Editing an antibody Fv against the HscB J domain

The target was the J domain of the co-chaperone protein HscB homolog from Burkholderia mallei.

Target sequence: SHFDLFHLPARFALDEPTLDAAYRAVQSQVHPDRFAAAGDAQKRIAMQWATRANEAYQTLRDPLKRATYLLHL

Starting Fv, numbered sequentially along each chain: VH: QVQLVQSGAEVKKPGASVKVSCKAFGYSIKDDYIHWVRQAPGQGLEWVGWILVAAGYANYAQKFQGRVTMTRDTSISTAYMELSRLRSDDTAVYYCARLNILQFGLDIWGQGTMVTVSS VL: DIQMTQSPSSVSASVGDRVTIACRASESIDDSLNWYQQRPGKAPQLLIYAASNLASGVPSRFSGSGSGTDFTLTINSLQPEDFATYYCQQSDTTRWTFGGGTKLEIK

Computed backbone of the complex, before any changes:
């Protein structure tokens, strides 16, 4: 789930600075800029992870989207 | 070259506390999850917990809840694990390790810190 | 918490042999299973992640398989440097757990 990606419990109560820190942790390892010298496959995998992380972050940072996401788990 | 270097061995009496440090060289841990794993002599690996360094937010294994505290000092790229009310069965090597997000696994480990608890 | 059971606890084998090590989770963890290698006196090293993917620098004689509750680590054509203890570890939940380990010894 989006919560698993960030190592967070799947619940509505969420500390925004903690979510922001988790997002930064993911981005620090997966951001495409980190793979400028890597092969095409590694760049593609990093791009997929960056996209997943951004989608998860945008979903969880918005209380309405977060609540909706939890209802459909 | 990326390395995690841990503080030296400790000998403690039952009831005391120990604080183990884990310093990163070659990079900053500010955006890392740092895990702690211990290994009693002749035994297997046991997960203690992790800290999300930027937030200071930690998650602990149930058996250590209430006795372990994980902290950090990002200015010196160092994570800490403190274990209180030590017992003889806390005697172990304590490892810190970095989470690799792409692999969802621990790819860089410290050398370990032996903590001996004896009367 | 999810219990991880490894078998056997130890195995003796010769250089060149094929060795398999089993790991069972107490509930489904999909493919959220890692394998670590620990040589005597050394820290563990990540060997396989997500059940079947080799970590960087790991020789192709290592392979992992399985999903759900039953997982296998296989070493084809055992080499002298492969004598170590192997641990499985689930990463499916926020509280990680390790298997009890399998010690691989030279015959």
């Amino acid at each position: 789930s989006h919560f698993d990606l960030f190592h967070l419990p799947a619940r509505f109560a969420l500390d925004e600075p903690t979510l922001d820190a988790a997002y930064r942790a993911v981005q620090s390892q997966v951001h495409p800029d980190r793979f400028a010298a890597a092969g095409d496959a590694q760049k593609r995998i990093a791009m997929q992870w960056a996209t997943r992380a951004n989608e998860a972050y945008q979903t969880l940072r918005d209380p309405l989207k977060r609540a909706t996401y939890l209802l459909h788990l | 070259q990326v390395q995690l270097v841990q503080s030296g061995a400790e000998v403690k009496k039952p009831g005391a506390s120990v604080k183990v440090s884990c310093k990163a060289f070659g990079y900053s841990i500010k955006d890392d999850y740092i895990h702690w794993v211990r290994q009693a002599p002749g035994q297997g690996l046991e997960w203690v917990g992790w800290i999300l360094v930027a937030a200071g937010y930690a998650n602990y294994a149930q058996k250590f809840q209430g006795r372990v505290t994980m902290t950090r000092d990002t200015s010196i790229s160092t994570a800490y694990m403190e274990l209180s009310r030590l017992r003889s069965d806390d005697t172990a090597v304590y490892y810190c390790a970095r989470l690799n997000i792409l692999q969802f696994g621990l790819d860089i480990w410290g050398q370990g810190t032996m903590v001996t608890v004896s009367s | 918490d999810i219990q991880m059971t490894q078998s056997p606890s130890s195995v003796s084998a010769s250089v060149g042999d094929r060795v398999t090590i089993a790991c069972r989770a107490s509930e489904s963890i999909d493919d959220s299973l890692n394998w670590y290698q620990q040589r005597p006196g050394k820290a563990p090293q990540l060997l396989i992640y997500a059940a079947s993917n080799l970590a960087s620098g790991v020789p192709s004689r290592f392979s992992g398989s399985g999903s759900g509750t039953d997982f296998t680590l296989t070493i084809n054509s055992l080499q002298p440097e492969d004598f170590a203890t192997y641990y499985c570890q689930q990463s499916d939940t926020t509280r990680w757990t390790f298997g009890g380990g399998t010690k691989l010894e030279i015959k």

Every structure here was modelled, and every binding outcome is a prediction from those models rather than a measurement.

Round 1. The variant with heavy-chain D32→S, Y33→L and L52→E and light-chain T94→L was predicted to bind far more weakly than the starting design, the first reference. In that reference, heavy-chain Y33 hydrogen-bonded to the target's F6 backbone and lay against its H7 and A25, while heavy-chain L52 covered target A21 and A22. The variant had no reliable pose. Losing the tyrosine and putting a charge beside two alanines were both plausible causes.

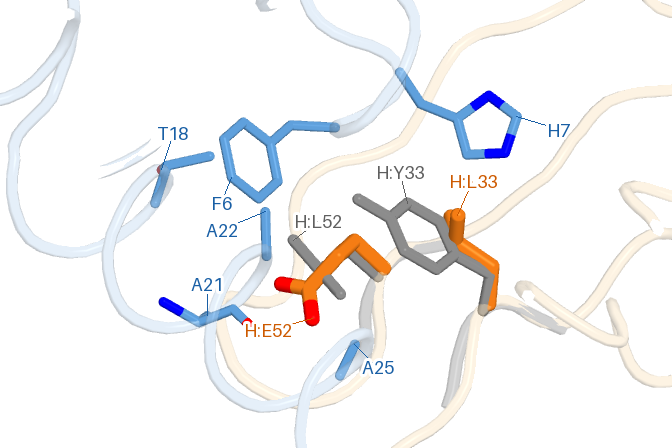
Heavy-chain L52→E and Y33→L laid onto the reference pose near target F6, H7, A21 and A22, with old side chains gray, new ones orange and target residues blue. Here and below, any dashes link polar atoms that lie close in one sampled model; the description keeps to bonds found in a majority of the models.

Round 2. Heavy-chain Y33→L, W50→P, N100→S and L102→Y were flagged for a large predicted affinity loss. They removed two aromatic rings from around target H7 and replaced the leucine touching target V30 and W49. Proline may also have strained the backbone, but without a dependable pose no single edit could be blamed.

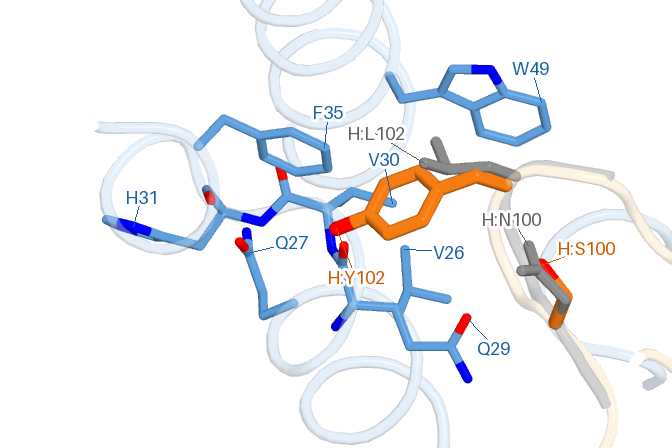
Heavy-chain L102→Y and N100→S laid onto the reference pose near target Q29, V30 and W49.

Round 3. Evaluated alone, heavy-chain L52→V hurt predicted binding. Valine is hydrophobic but shorter than leucine, so it may have fallen short of the methyl groups of target A21 and A22. The model was too uncertain to confirm this.

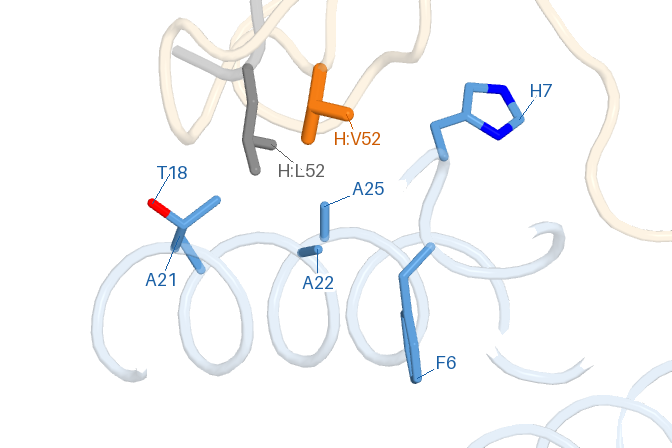
Heavy-chain L52→V near target A21 and A22.

Round 4. Under heavy-chain Y33→H, computed affinity moved downward, and no clear pose emerged. Histidine kept a ring but probably lacked the reach that let tyrosine's hydroxyl bond to the target's F6 backbone.

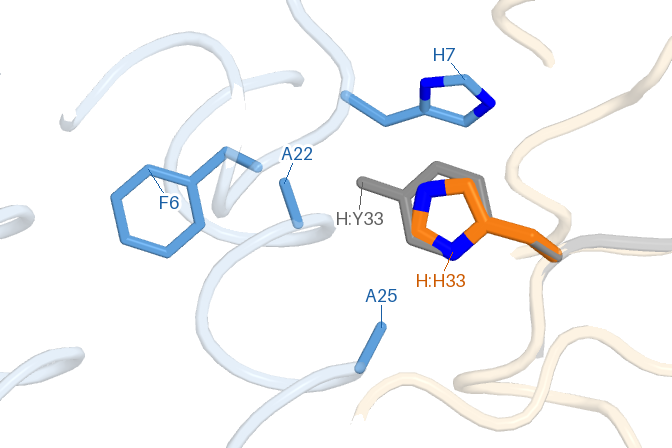
Heavy-chain Y33→H with target F6, H7 and A25.

Round 5. The light-chain T94→N variant was predicted to bind about as well as the reference. Threonine had rested on target H7 and L8, whereas asparagine only grazed H7 and P9. A new contact between heavy-chain D31 and target S28 may have compensated. The edit was not kept.

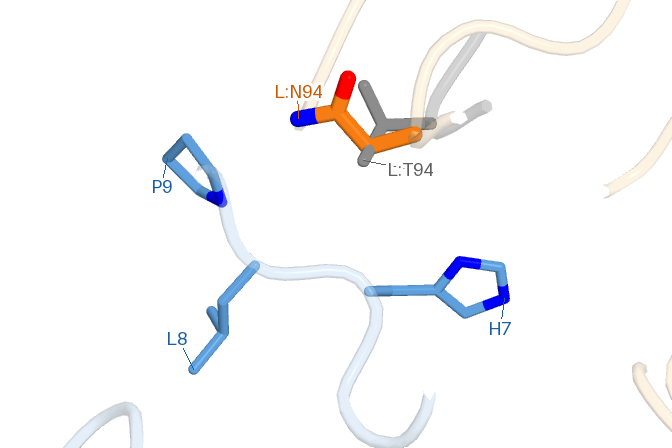
Light-chain T94→N beside target H7, L8 and P9.

Round 6. The heavy-chain L52→G variant was expected to lose affinity and could not be placed with confidence. Glycine left no side chain to cover target A21 and A22. Together with the valine result, this suggested that the patch favored leucine's nonpolar bulk.

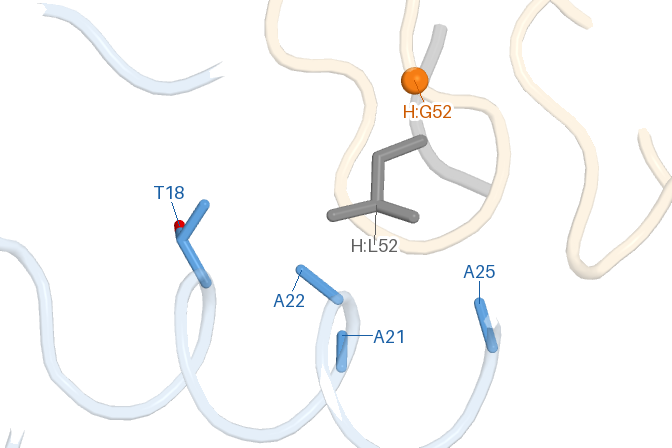
Heavy-chain L52→G near target T18, A21 and A22.

Round 7. Heavy-chain W50→N and Y57→H with light-chain T94→R were flagged for a predicted affinity gain and became the new reference. Light-chain R94 kept threonine's contacts with target H7 and L8, reached P9, and added backbone hydrogen bonds with target D4 and H7. Heavy-chain N50 traded packing for a hydrogen bond to target H7, heavy-chain H57 stayed against target T18, and heavy-chain N59 also engaged H7. The richer polar network may have outweighed some packing lost elsewhere, though no edit was isolated.

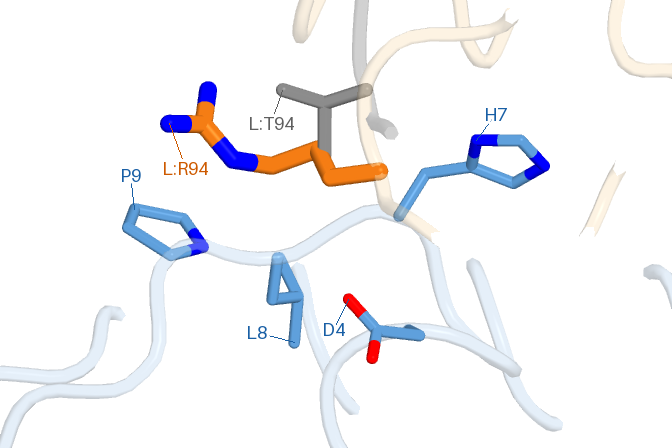
Light-chain T94→R with target D4, H7, L8 and P9.

Round 8. Evaluated together, heavy-chain L52→D, N59→H and I101→M and light-chain R94→E badly hurt predicted binding, leaving no trustworthy pose. Heavy-chain I101 had nestled against target V26, Q29 and W49, and flexible methionine might have fitted differently. The new acids were also suspects, since one replaced the leucine over the target's alanines and the other reversed a positive charge near target D4.

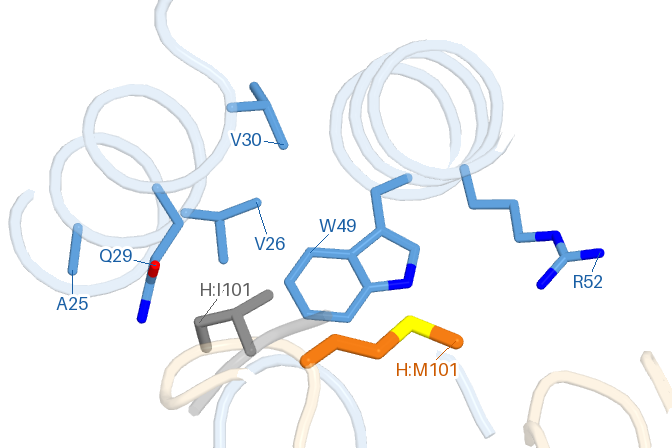
Heavy-chain I101→M among target V26, Q29 and W49.

Round 9. Under heavy-chain D31→N and H57→K and light-chain R94→T, modelled affinity fell. The two heavy-chain positions kept their contacts with target S28 and T18. Threonine bonded to the target's L8 backbone but lost arginine's bonds with D4 and H7 and its packing against L8 and P9, making that reversal the likeliest cause.

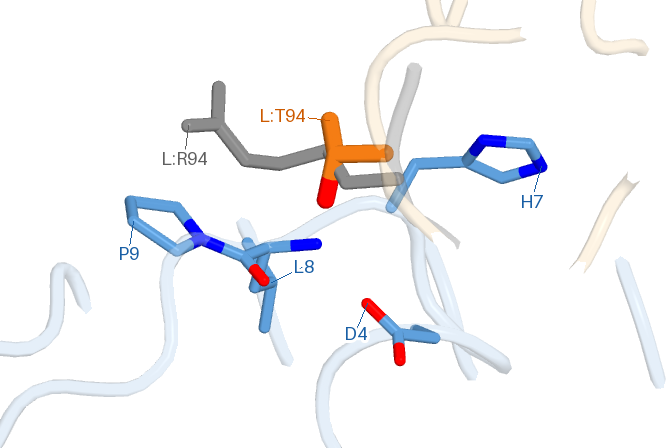
Light-chain R94→T with target D4, H7, L8 and P9.

Round 10. The heavy-chain F104→Q variant was predicted to gain affinity and became the reference. Phenylalanine had pressed against target L5, H7 and W49. Glutamine kept the W49 contact and hydrogen-bonded to H7, suggesting that this histidine preferred a polar partner here. Heavy-chain I101 also reached target A25, although heavy-chain N59 and light-chain R94 each lost an interaction with H7.

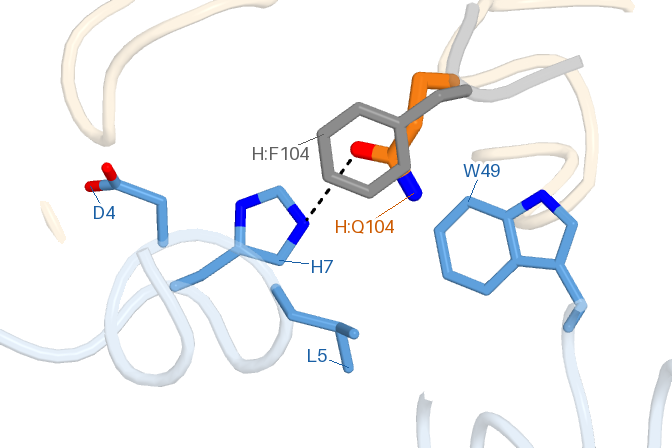
Heavy-chain F104→Q near target L5, H7 and W49.

Round 11. The variant with heavy-chain D32→F, I101→Y and L102→I was a worse predicted binder than the reference. The new side chains added packing against target Q29, L5 and I45, respectively. However, hydrogen bonds from heavy-chain L99 to target Q29 and from heavy-chain Q104 to target H7 disappeared. The extra bulk may have nudged these partners out of alignment.

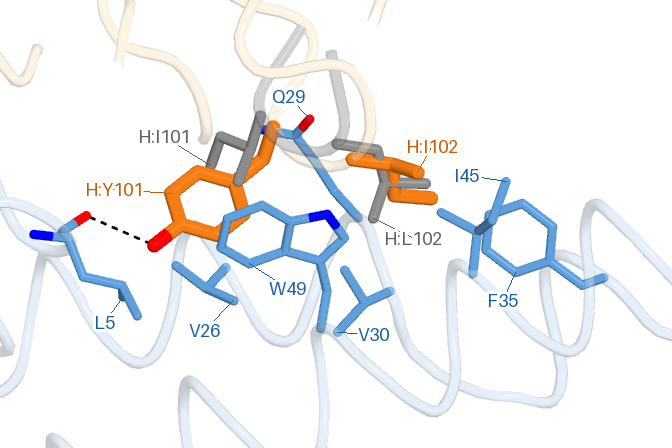
Heavy-chain L102→I and I101→Y near target V26, Q29, V30 and W49.

Round 12. Light-chain D92→H was flagged as making little difference to predicted affinity and was not carried forward. Both side chains only brushed target D4, which probably explained why removing the negative charge mattered so little.

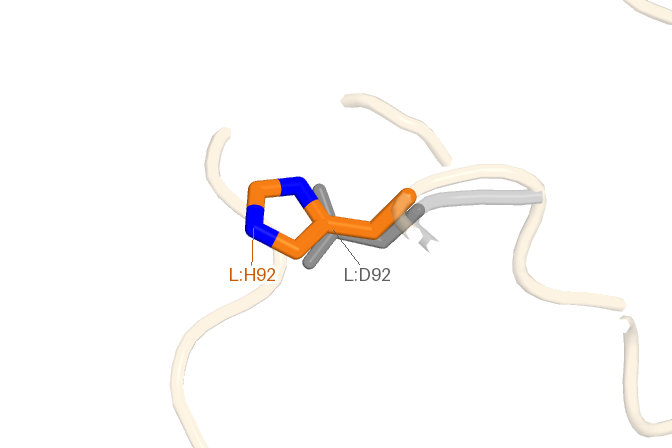
Light-chain D92→H, with no target residue close enough to draw.

Round 13. Evaluated by itself, heavy-chain Y33→L sharply hurt predicted binding. Leucine still touched target H7 but lost the bond to the F6 backbone and the contact with A25. Heavy-chain I101 lost its A25 contact too. Having neither ring nor hydroxyl, leucine seemed unable to do tyrosine's two jobs, and it may have contributed to the losses in rounds 1 and 2.

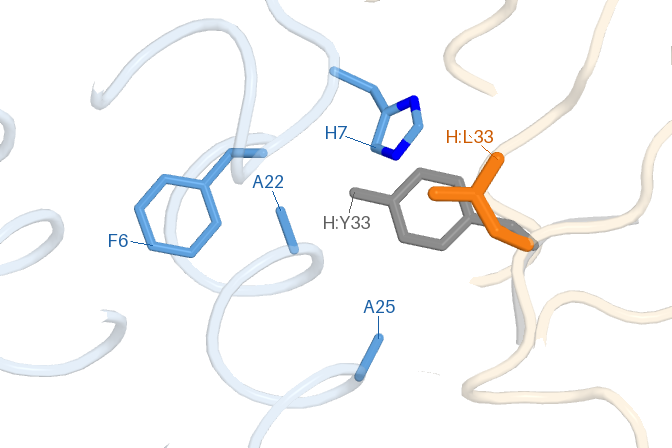
Heavy-chain Y33→L with target F6, H7 and A25.

Round 14. Under heavy-chain N50→T, computed affinity dropped. Asparagine by now only skimmed target H7, and threonine made closer contact, but heavy-chain N59 and Q104 both lost their hydrogen bonds with that residue. The branched side chain may have disturbed its neighbors more than its packing repaid.

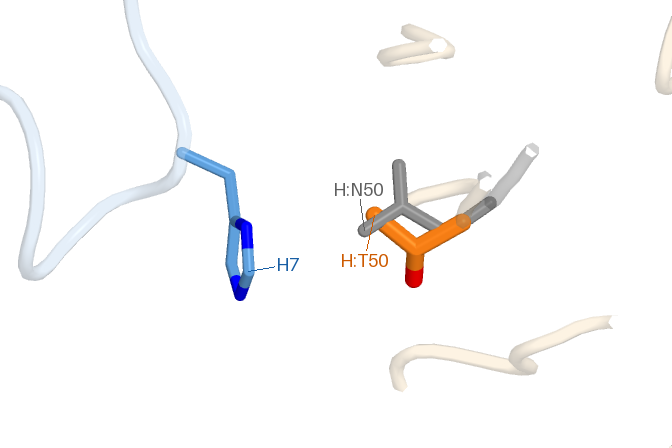
Heavy-chain N50→T beside target H7.

Round 15. The variant with heavy-chain D32→L, N50→W and R98→T and light-chain D92→K was a better predicted binder and took over as the reference. The restored tryptophan lay against target H7, while the other three positions made little or no target contact. Heavy-chain N59 and L102 lost hydrogen bonds with target H7 and W49, but heavy-chain Q104 kept its bond, unlike in round 14. The broad ring was the most visible explanation, though indirect effects of the three charge changes remained possible.

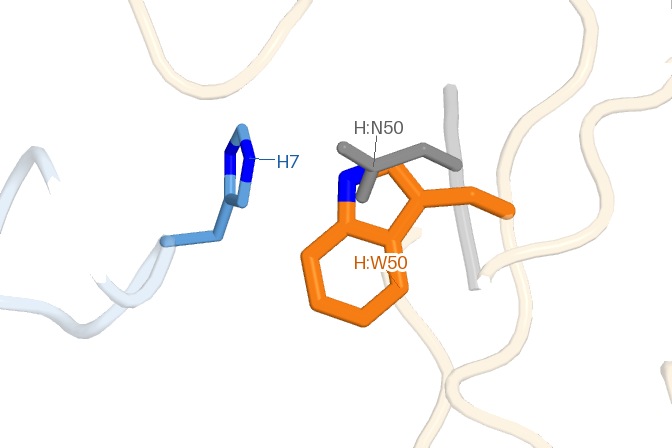
Heavy-chain N50→W beside target H7.

Round 16. The variant with heavy-chain Y33→F, W50→Y, I101→V and L102→I was predicted to lose a great deal of affinity. Phenylalanine preserved the ring packing but had no hydroxyl for the target's F6 backbone, and the shorter valine lost target A25 and W49. The new tyrosine added a bond to the target's H7 backbone, and isoleucine kept leucine's contacts. The missing F6 bond and thinner packing therefore seemed the likelier causes.

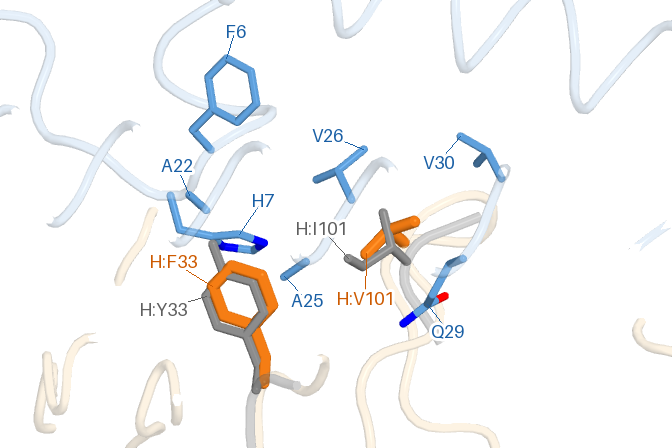
Heavy-chain I101→V and Y33→F near target F6, H7, A25 and V26.

Round 17. Heavy-chain L32→D, Y33→W and Q104→K with light-chain R94→T were flagged for a steep predicted affinity loss. Tryptophan touched more of the target but made no bond to its F6 backbone. Lysine bonded to the target's D4 backbone instead of H7, and threonine gave up arginine's bond to the H7 backbone. Broader contact apparently could not replace those particular hydrogen bonds.

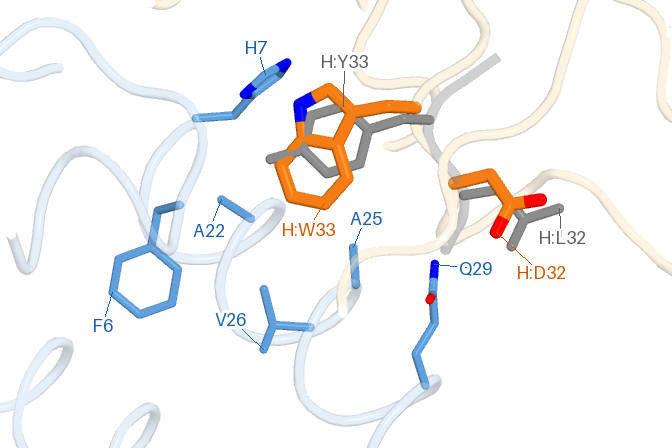
Heavy-chain Y33→W and L32→D near target F6, H7, A25 and Q29.

Round 18. Evaluated alone, heavy-chain L102→Y hurt predicted binding. Tyrosine kept leucine's contact with target W49 but exchanged V30 for F35. The smaller aliphatic side chain probably fitted this hydrophobic patch better.

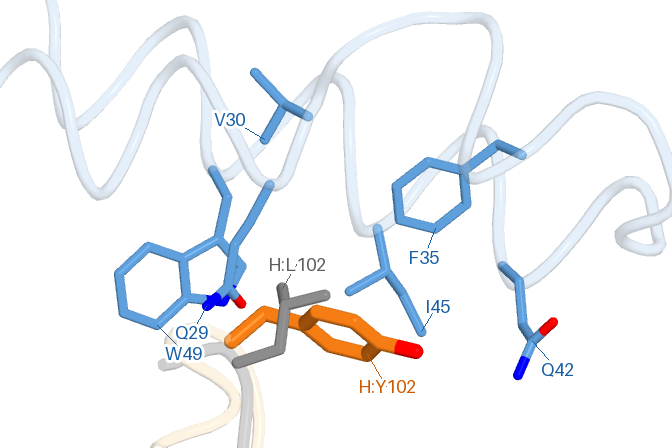
Heavy-chain L102→Y among target V30, F35 and W49.

The best design overall came from round 15 and was predicted to bind far better than the start, with moderate confidence in its modelled interface. It carried heavy-chain D32→L, Y57→H, R98→T and F104→Q and light-chain D92→K and T94→R, with heavy-chain W50 back in place.

Final design: VH: QVQLVQSGAEVKKPGASVKVSCKAFGYSIKDLYIHWVRQAPGQGLEWVGWILVAAGHANYAQKFQGRVTMTRDTSISTAYMELSRLRSDDTAVYYCATLNILQQGLDIWGQGTMVTVSS VL: DIQMTQSPSSVSASVGDRVTIACRASESIDDSLNWYQQRPGKAPQLLIYAASNLASGVPSRFSGSGSGTDFTLTINSLQPEDFATYYCQQSKTRRWTFGGGTKLEIK

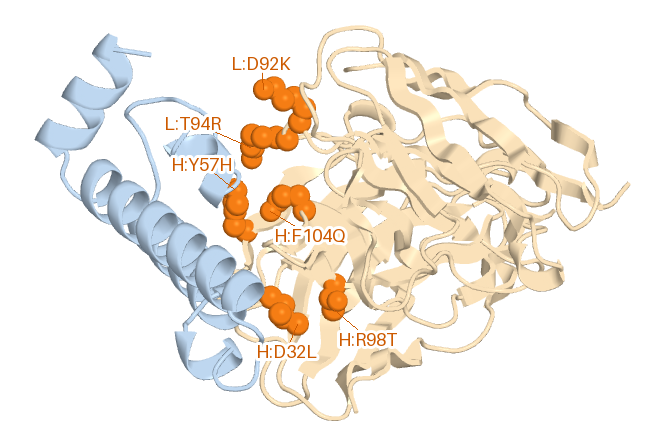
The final complex, with the target pale blue, the binder pale orange and side chains that differ from the start as orange spheres.

The predictions favored a binder that surrounded target H7 with both rings and well-placed hydrogen bonds. The clearest preference was tyrosine at heavy-chain 33, which also bonded to the target's F6 backbone. Glutamine was preferred to phenylalanine at heavy-chain 104, while arginine at light-chain 94 and tryptophan at heavy-chain 50 had support only from combined edits.

On the target's helices, the predictions favored aliphatic side chains of fitting size: heavy-chain L52 over target A21 and A22, heavy-chain L102 against target V30 and W49 and, less certainly, heavy-chain I101 by target V26 and Q29. They argued against replacing heavy-chain Y33, shortening heavy-chain L52 or putting tyrosine at heavy-chain 102. Combined edits also cautioned against acids at heavy-chain 52 or light-chain 94, and against extra bulk that cost hydrogen bonds to target F6 or Q29.